# A minibinder at the edge of a FabA/FabZ dehydratase

The target is a FabA/FabZ-family beta-hydroxyacyl-(acyl-carrier-protein) dehydratase from Sporocytophaga: MLQEKNFYKVQAVEPVTEGSLKVRVELNEKHKIFEGHFPGNPVVPGVCMVQMIKEMLSSVLEKELTLVTGDNLKFMNIVNPEVNKFLDFDINYKQLEDSVIKVNNTIFFEDKVFFKFSGTFK

The starting design is a 94-residue minibinder: EEEFDFSFDFNSDDTDKIFDAILDAYLNYAEDAEKSFEDLVKDGARRLKSFSNDDVSSEDLAKLFLAFISSVYFDDDEERTRIQEIFLKAILNQ

Co-folded model of the target and the binder:
Amino acid sequence: MLQEKNFYKVQAVEPVTEGSLKVRVELNEKHKIFEGHFPGNPVVPGVCMVQMIKEMLSSVLEKELTLVTGDNLKFMNIVNPEVNKFLDFDINYKQLEDSVIKVNNTIFFEDKVFFKFSGTFK
Amino acid sequence: EEEFDFSFDFNSDDTDKIFDAILDAYLNYAEDAEKSFEDLVKDGARRLKSFSNDDVSSEDLAKLFLAFISSVYFDDDEERTRIQEIFLKAILNQ
């Protein structure tokens, strides 16, 4: 969804082990949404960060996913796409019973952490 | 660059529907250059109205919406309060 709207592009995908995935994305800092959110200070909202995690997992698992729980969402630093054009996603996931997928994710670039997510999808 | 450390959890029988409603409000805002941020906040409130009940208050939904929309990043308590009031007005005064 967001990828199709040219919000971001996947530059690299690196499966580390089973249940571990590293993804580098390039944000589209010129996307219209950042003109209004917010003028002179563009910000990537948390709903888009969770949606990108969902899209990456959906692609790897070849399955449509729905969010079941957000067990912990931690906002550590604001993502300004004009400053933080590239983001790295470190995604760890495990399939549980009843098709539930437990996920832990860190969004970072170099030595700066922006967002941590722990939750479940189905 | 601003450093901000805030966390919350989000677990409801309606978790997927609330998340999708927030995302849809945001994307509709993104698709229309004439919509303001206040329009986004009002649209979010409208979409989330049906999820308010004895266990999940309108104030809880406002805080959740603001966390997901990045407004929680504001250092300015007055601006955060102003946006929360816009949301609460819209969700309660239909």

The site combines a strand edge with a neighboring helical surface. The binder's N-terminal segment hydrogen-bonds, backbone to backbone, with target G70, L73, F75 and M76. Its helix 1 lies across target V47, Q51 and I33, while helix 3 meets the backbone of target H37, G46 and V47.

All structures and outcomes here come from computation, with nothing measured at the bench. Each trial mutates the best binder so far, called the baseline.

## Helix 1 and its neighbors

Should L23->M/F37->L bind worse than the baseline? Yes, it is predicted to. In helix 1, M23 keeps leucine's contacts with target V47 and Q51 but loses M1. In helix 2, the smaller L37 still meets target F38 but gives up H37. Both mutations thin the packing, so either could be responsible.

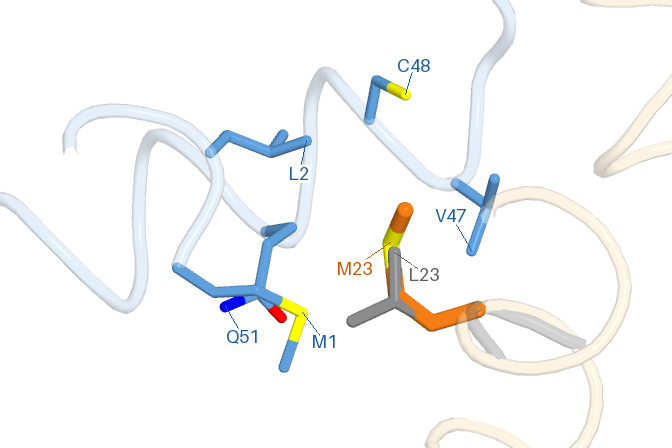
L23->M near target M1, V47 and Q51, with the old side chain in gray, the new one in orange and target residues in blue. Each close-up shows one of several predicted models, with close polar atoms joined by dashes; only those that persist from model to model count as bonds in the text.

Does Y29->L/S70->A sacrifice binding strength? Yes, the predicted strength drops. Binder Y29, in helix 1, rests against target G36 and H37 and hydrogen-bonds to their backbone. Leucine has no hydroxyl to offer and keeps only the G36 contact. Loop position 70 just grazes the target as either serine or alanine.

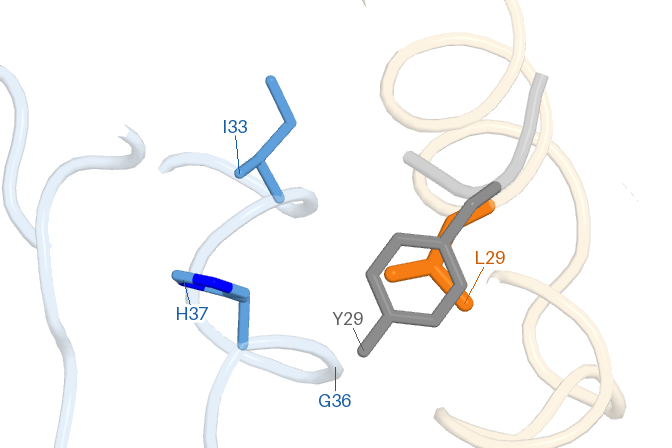
Y29->L beside target I33, G36 and H37.

What happens to predicted affinity with F6->Y/Y29->L/A33->K? It falls. L29 again loses tyrosine's hydrogen bonds, and loop residue K33 finds no lasting partner. In the strand, Y6 lies against target F75 without the backbone bond F6 made, and neighboring links to target M76 and K74 disappear. The cost cannot be assigned to one mutation.

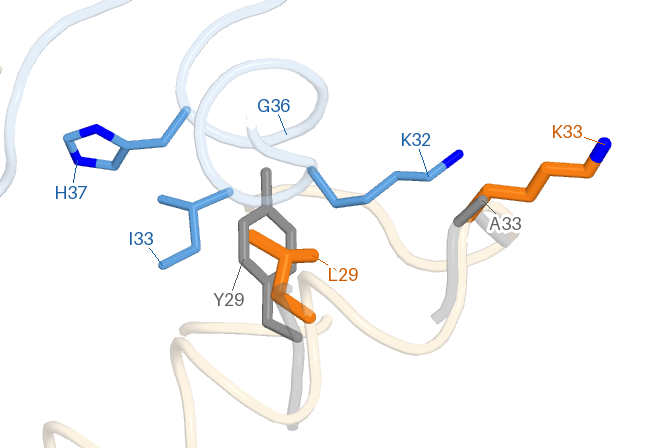
Y29->L/A33->K near target K32, I33, G36 and H37.

Would swapping the baseline for S7->G/L23->K/E31->Q improve our design? No, it is a large predicted setback, with no reliable placement of the binder. Previously, binder S7 met target K74, L23 met M1, V47 and Q51, and E31 formed a salt bridge with K5. Putting a charge on a largely hydrophobic patch is a plausible cause, though glycine may also loosen the strand and glutamine cannot keep the salt bridge.

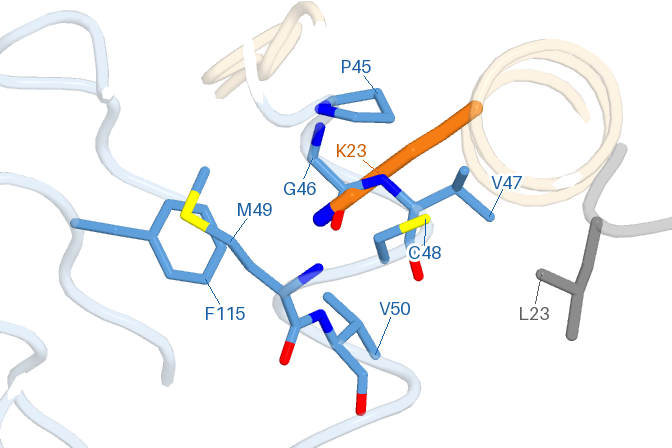
L23->K laid onto the baseline's pose, near target P45, V47, C48 and V50.

## The N-terminal strand and its flanks

Would D5->R/T15->A be expected to raise or lower binding? Neither, most likely. Binder loop residue 5 trades its salt bridge with target K74 for a backbone bond to F75 and contacts with M76 and I78. In helix 1, A15 only brushes target L67 and V68, which threonine sat against. The gains and losses may cancel.

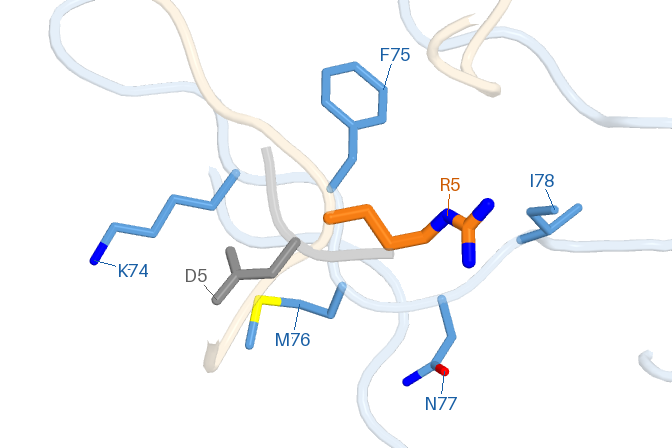
D5->R beside target K74, F75, M76 and I78.

Should F4->L/Y29->L bind worse than the baseline? No, the prediction is about the same. The binder shifts, so that loop residue L4 bonds to the backbone of target F75 instead of M76, and Y6's starting counterpart, F6, pairs with L73. L29 lacks tyrosine's hydrogen bonds but touches target I33, G36 and H37. Leucine at 29 can therefore be accommodated, at least in this arrangement.

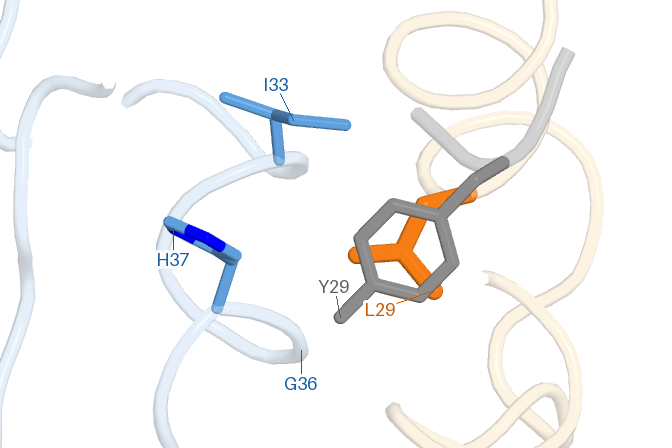
Y29->L against target I33, G36 and H37.

Does E1->R/F10->M sacrifice binding strength? No, predicted strength is preserved. The binder's first residue exchanges a salt bridge with target K112 for contact with N77. Just past the strand, M10 loses the backbone bond that F10 made with target G70. Binder F4 and F6 find new backbone partners in target F75 and L73, which may compensate.

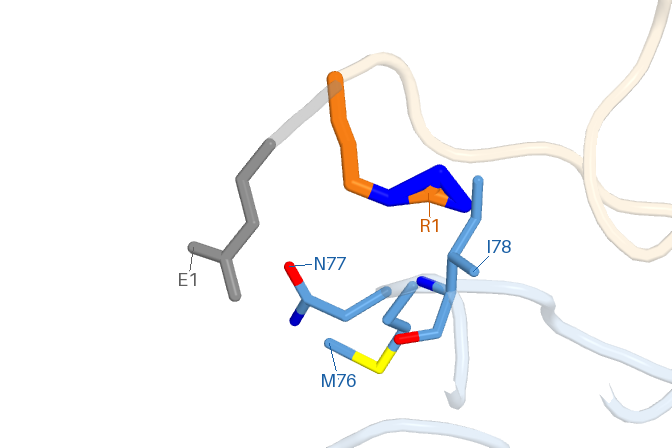
E1->R near target M76, N77 and I78, with the old binder laid onto the new pose.

## Helix 3 and the surrounding loops

How does predicted affinity respond to A67->V/I69->Y/Y73->Q? It falls. In helix 3, V67 rests on target F75, which alanine hardly reached, and Y69 keeps the backbone bond to target H37 while adding contact with H37 and F38. Binder position 73 stays unengaged. However, the binder shifts and its strand loses bonds to target F75 and M76, so the extra bulk may disturb the fit elsewhere.

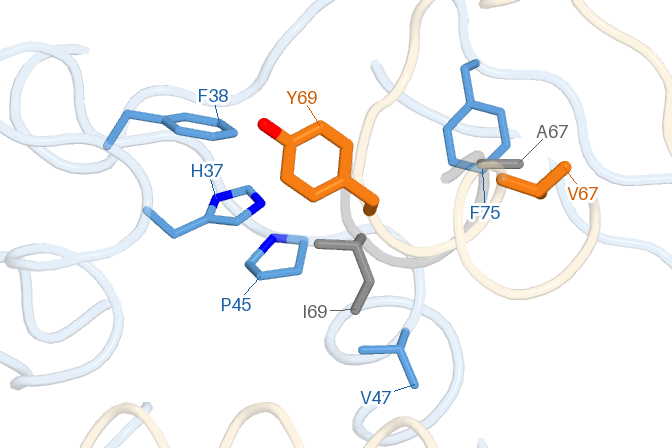
A67->V/I69->Y near target H37, F38, V47 and F75.

Would F10->N/A33->Y make a better design than the baseline? No, it is a major predicted setback. Loop residue Y33 gains a backbone bond to target K32, but N10 loses its hold on G70. The binder moves, and its strand changes partners. Because M10 lost the same bond without a net penalty, that loss alone is an unlikely explanation. Position 10 may need a hydrophobic side chain, or Y33 may contribute.

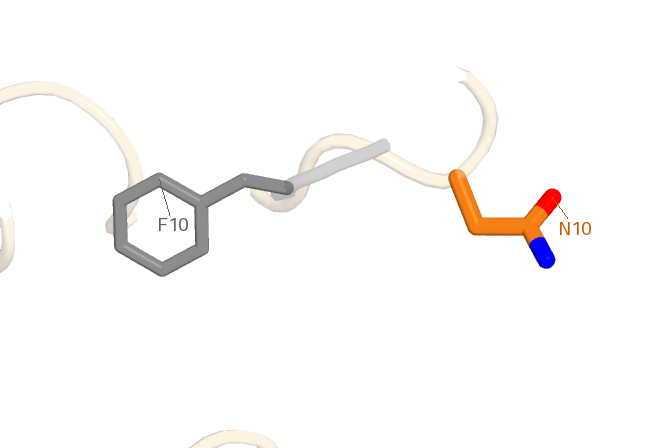
F10->N, with the old binder laid onto the new pose and no target residue close enough to draw.

Is F4->L/Y26->L/F68->M expected to raise or lower binding? Raise it, most likely, and this variant becomes the baseline. L4 keeps its backbone bond to target M76 and nestles against F75, M76, N77 and I78. In helix 1, L26 retains target I33 and P45 but releases H37, V47 and C48.

In helix 3, M68 preserves the backbone bonds to target G46 and V47, and extends phenylalanine's packing against V47 and L73 to include G46 and F75. Flexible methionine may fit this hydrophobic surface better than a rigid ring, although the three mutations share the credit.

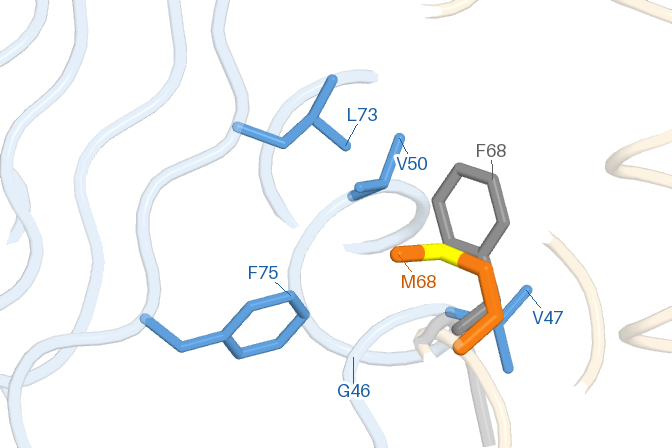
F68->M among target G46, V47, V50, L73 and F75.

## The strand edge and the loop after helix 3

Should F6->Y/F74->R bind worse than the baseline? No, it is predicted to bind better, and both mutations carry forward into a new baseline. Y6 keeps phenylalanine's backbone bond and packing with target F75. Binder loop position 74 has no stable target contact before or after. A few contacts elsewhere are lost, including binder M68 with target L73, so the contacts do not explain the gain.

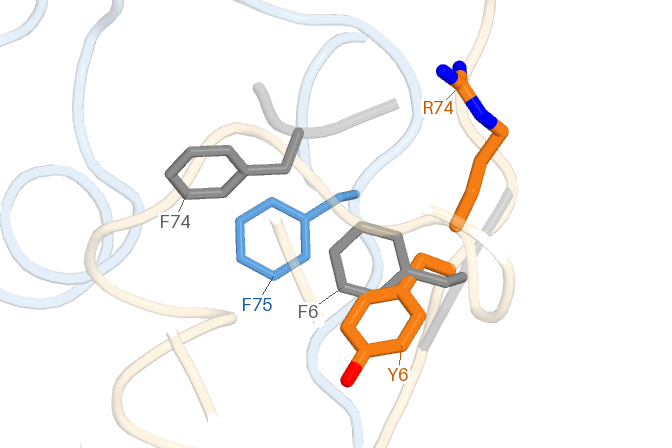
F6->Y/F74->R, with target F75.

Does Y29->L/S71->I sacrifice binding strength? Yes, the predicted loss is large. L29 touches target I33 and G36 but loses the hydrogen bond to G36, while loop residue I71 settles against target I78, which serine only skimmed. At the other end of helix 1, binder T15 loses its bond to target V68, and D16 loses its K54 salt bridge and backbone pairing with L67. The damage may thus extend along the helix.

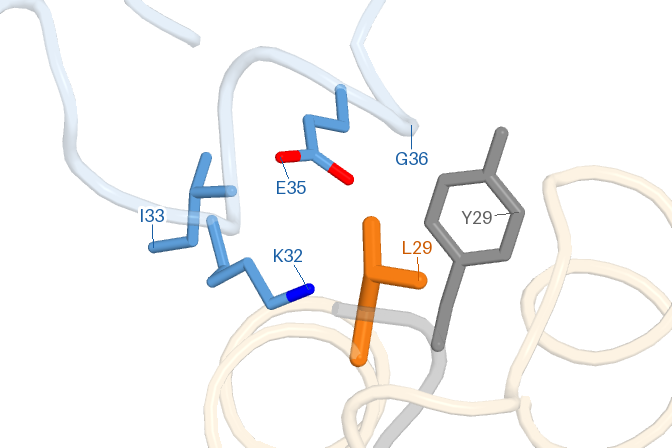
Y29->L near target K32, I33, E35 and G36.

What does E3->V/S71->I/V72->L do to predicted affinity? It holds steady. Binder position 3 remains at the fringe of target M76, I71 drifts clear of I78, and position 72 stays out of contact. These loop positions hardly engage the target, which probably explains their tolerance.

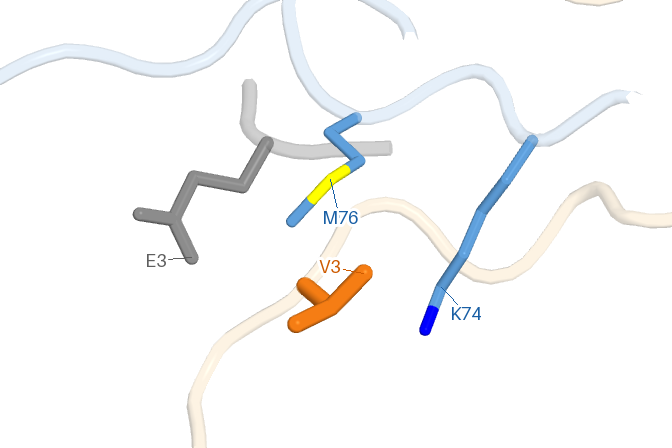
E3->V near target K74 and M76, with the old binder laid onto the new pose.

## Around target V47 and the flanking loops

Would replacing the baseline with F10->N/D16->Y/M68->N be an improvement? No, it is a severe predicted setback. N10 loses the backbone bond to target G70. Y16 still touches target T66 and L67 but forfeits the K54 salt bridge and the hydrogen bonds to L67. N68 keeps its backbone bonds, yet its short polar side chain loses methionine's packing against target G46, V47 and F75. Any of these losses could matter.

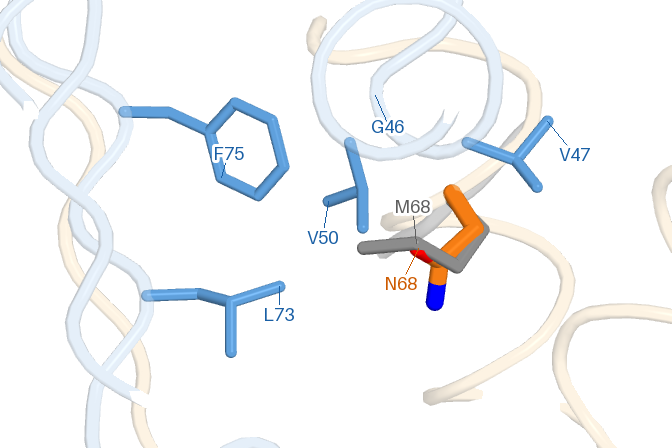
M68->N near target G46, V47, L73 and F75.

Would Y29->H/M68->K be expected to raise or lower binding? Lower it sharply, most likely, and no trustworthy bound structure emerges. Histidine is shorter than the tyrosine that bonded to target G36. Lysine resembles methionine in shape but would bring a charge to target V47 and F75. Burying that charge is a reasonable suspect, though it is not tested alone.

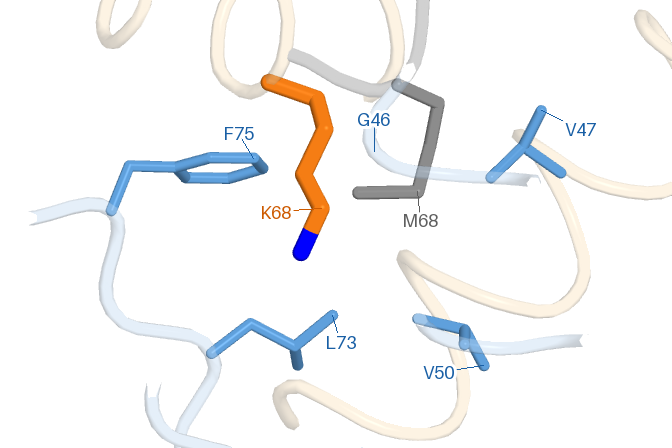
M68->K laid onto the baseline's pose, near target G46, V47, L73 and F75.

Should L4->K/F19->Y/S70->E bind worse than the baseline? Yes, far worse by prediction. K4 abandons target F75, M76 and I78, and E70 loses serine's faint contact with H37 and F38. In helix 1, Y19 keeps target V50 and L67, loses L73, and gains V47 and a hydrogen bond to Q51. The binder shifts and sheds contacts along the strand edge, perhaps because position 4 no longer anchors it.

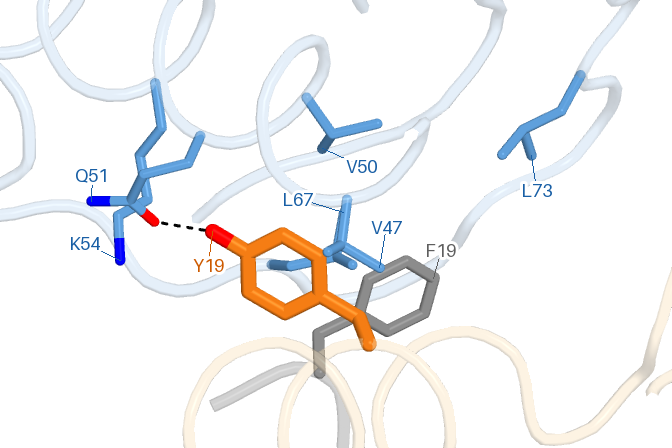
F19->Y near target V47, V50, Q51, L67 and L73.

Does A33->K/S71->I sacrifice binding strength? No, it is preserved in the prediction. Previously unengaged, binder position 33 now brushes target E35, and I71 rests against I78. With I71 tolerated in two variants, the large loss from Y29->L/S71->I more plausibly reflects L29 or the combination.

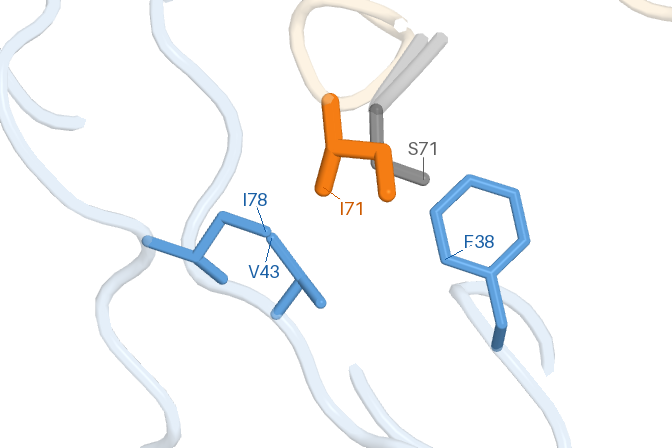
S71->I near target F38, V43 and I78.

How does predicted affinity change with F8->M/L23->H? It falls steeply, and the binder cannot be placed with confidence. Strand residue F8 had bonded to the backbone of target L73 and covered L73 and F75, while L23 met M1, V47 and Q51. Methionine removes a broad aromatic face, and histidine adds polarity to a mostly greasy patch. Either may undermine the fit.

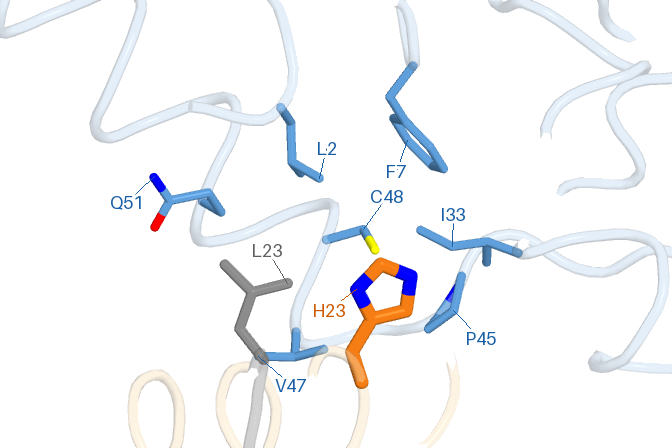
L23->H laid onto the baseline's pose, near target I33, V47, C48 and Q51.

## What this target wants

The best design carries F4->L/F6->Y/Y26->L/F68->M/F74->R, is predicted to bind better than the start, and has a confidently modelled interface: EEELDYSFDFNSDDTDKIFDAILDALLNYAEDAEKSFEDLVKDGARRLKSFSNDDVSSEDLAKLFLAMISSVYRDDDEERTRIQEIFLKAILNQ

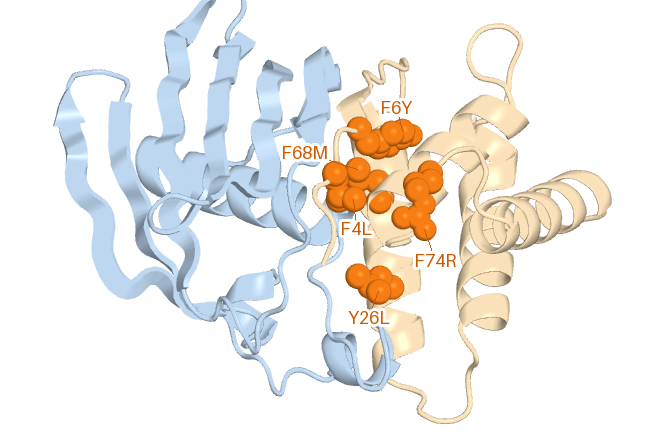
The final complex, with the target in pale blue, the binder in pale orange and side chains that differ from the start as orange spheres.

The predictions favor backbone pairing along the target's strand edge, supported by hydrophobic side chains. Binder L4 covers target F75, M76 and I78, the rings of Y6 and F8 meet F75, and F10 bonds to G70, with methionine tolerated there in one variant.

On the helical surface, they favor nonpolar binder residues: F19 against target V50, L67 and L73, I22 and L23 against V47, L26 against I33 and P45, and M68 against G46, V47 and F75. Polar contacts frame this core, with binder D16 and D20 pairing with target K54, and Y29 bonding to G36. Tyrosine is the safer choice at 29, since only one variant replacing it holds level.

The predictions disfavor variants with polar or charged residues at binder positions 4, 10, 23 or 68, and one with added bulk at 67 and 69, although each carried other mutations too. Binder positions 3, 71 and 72 look more forgiving.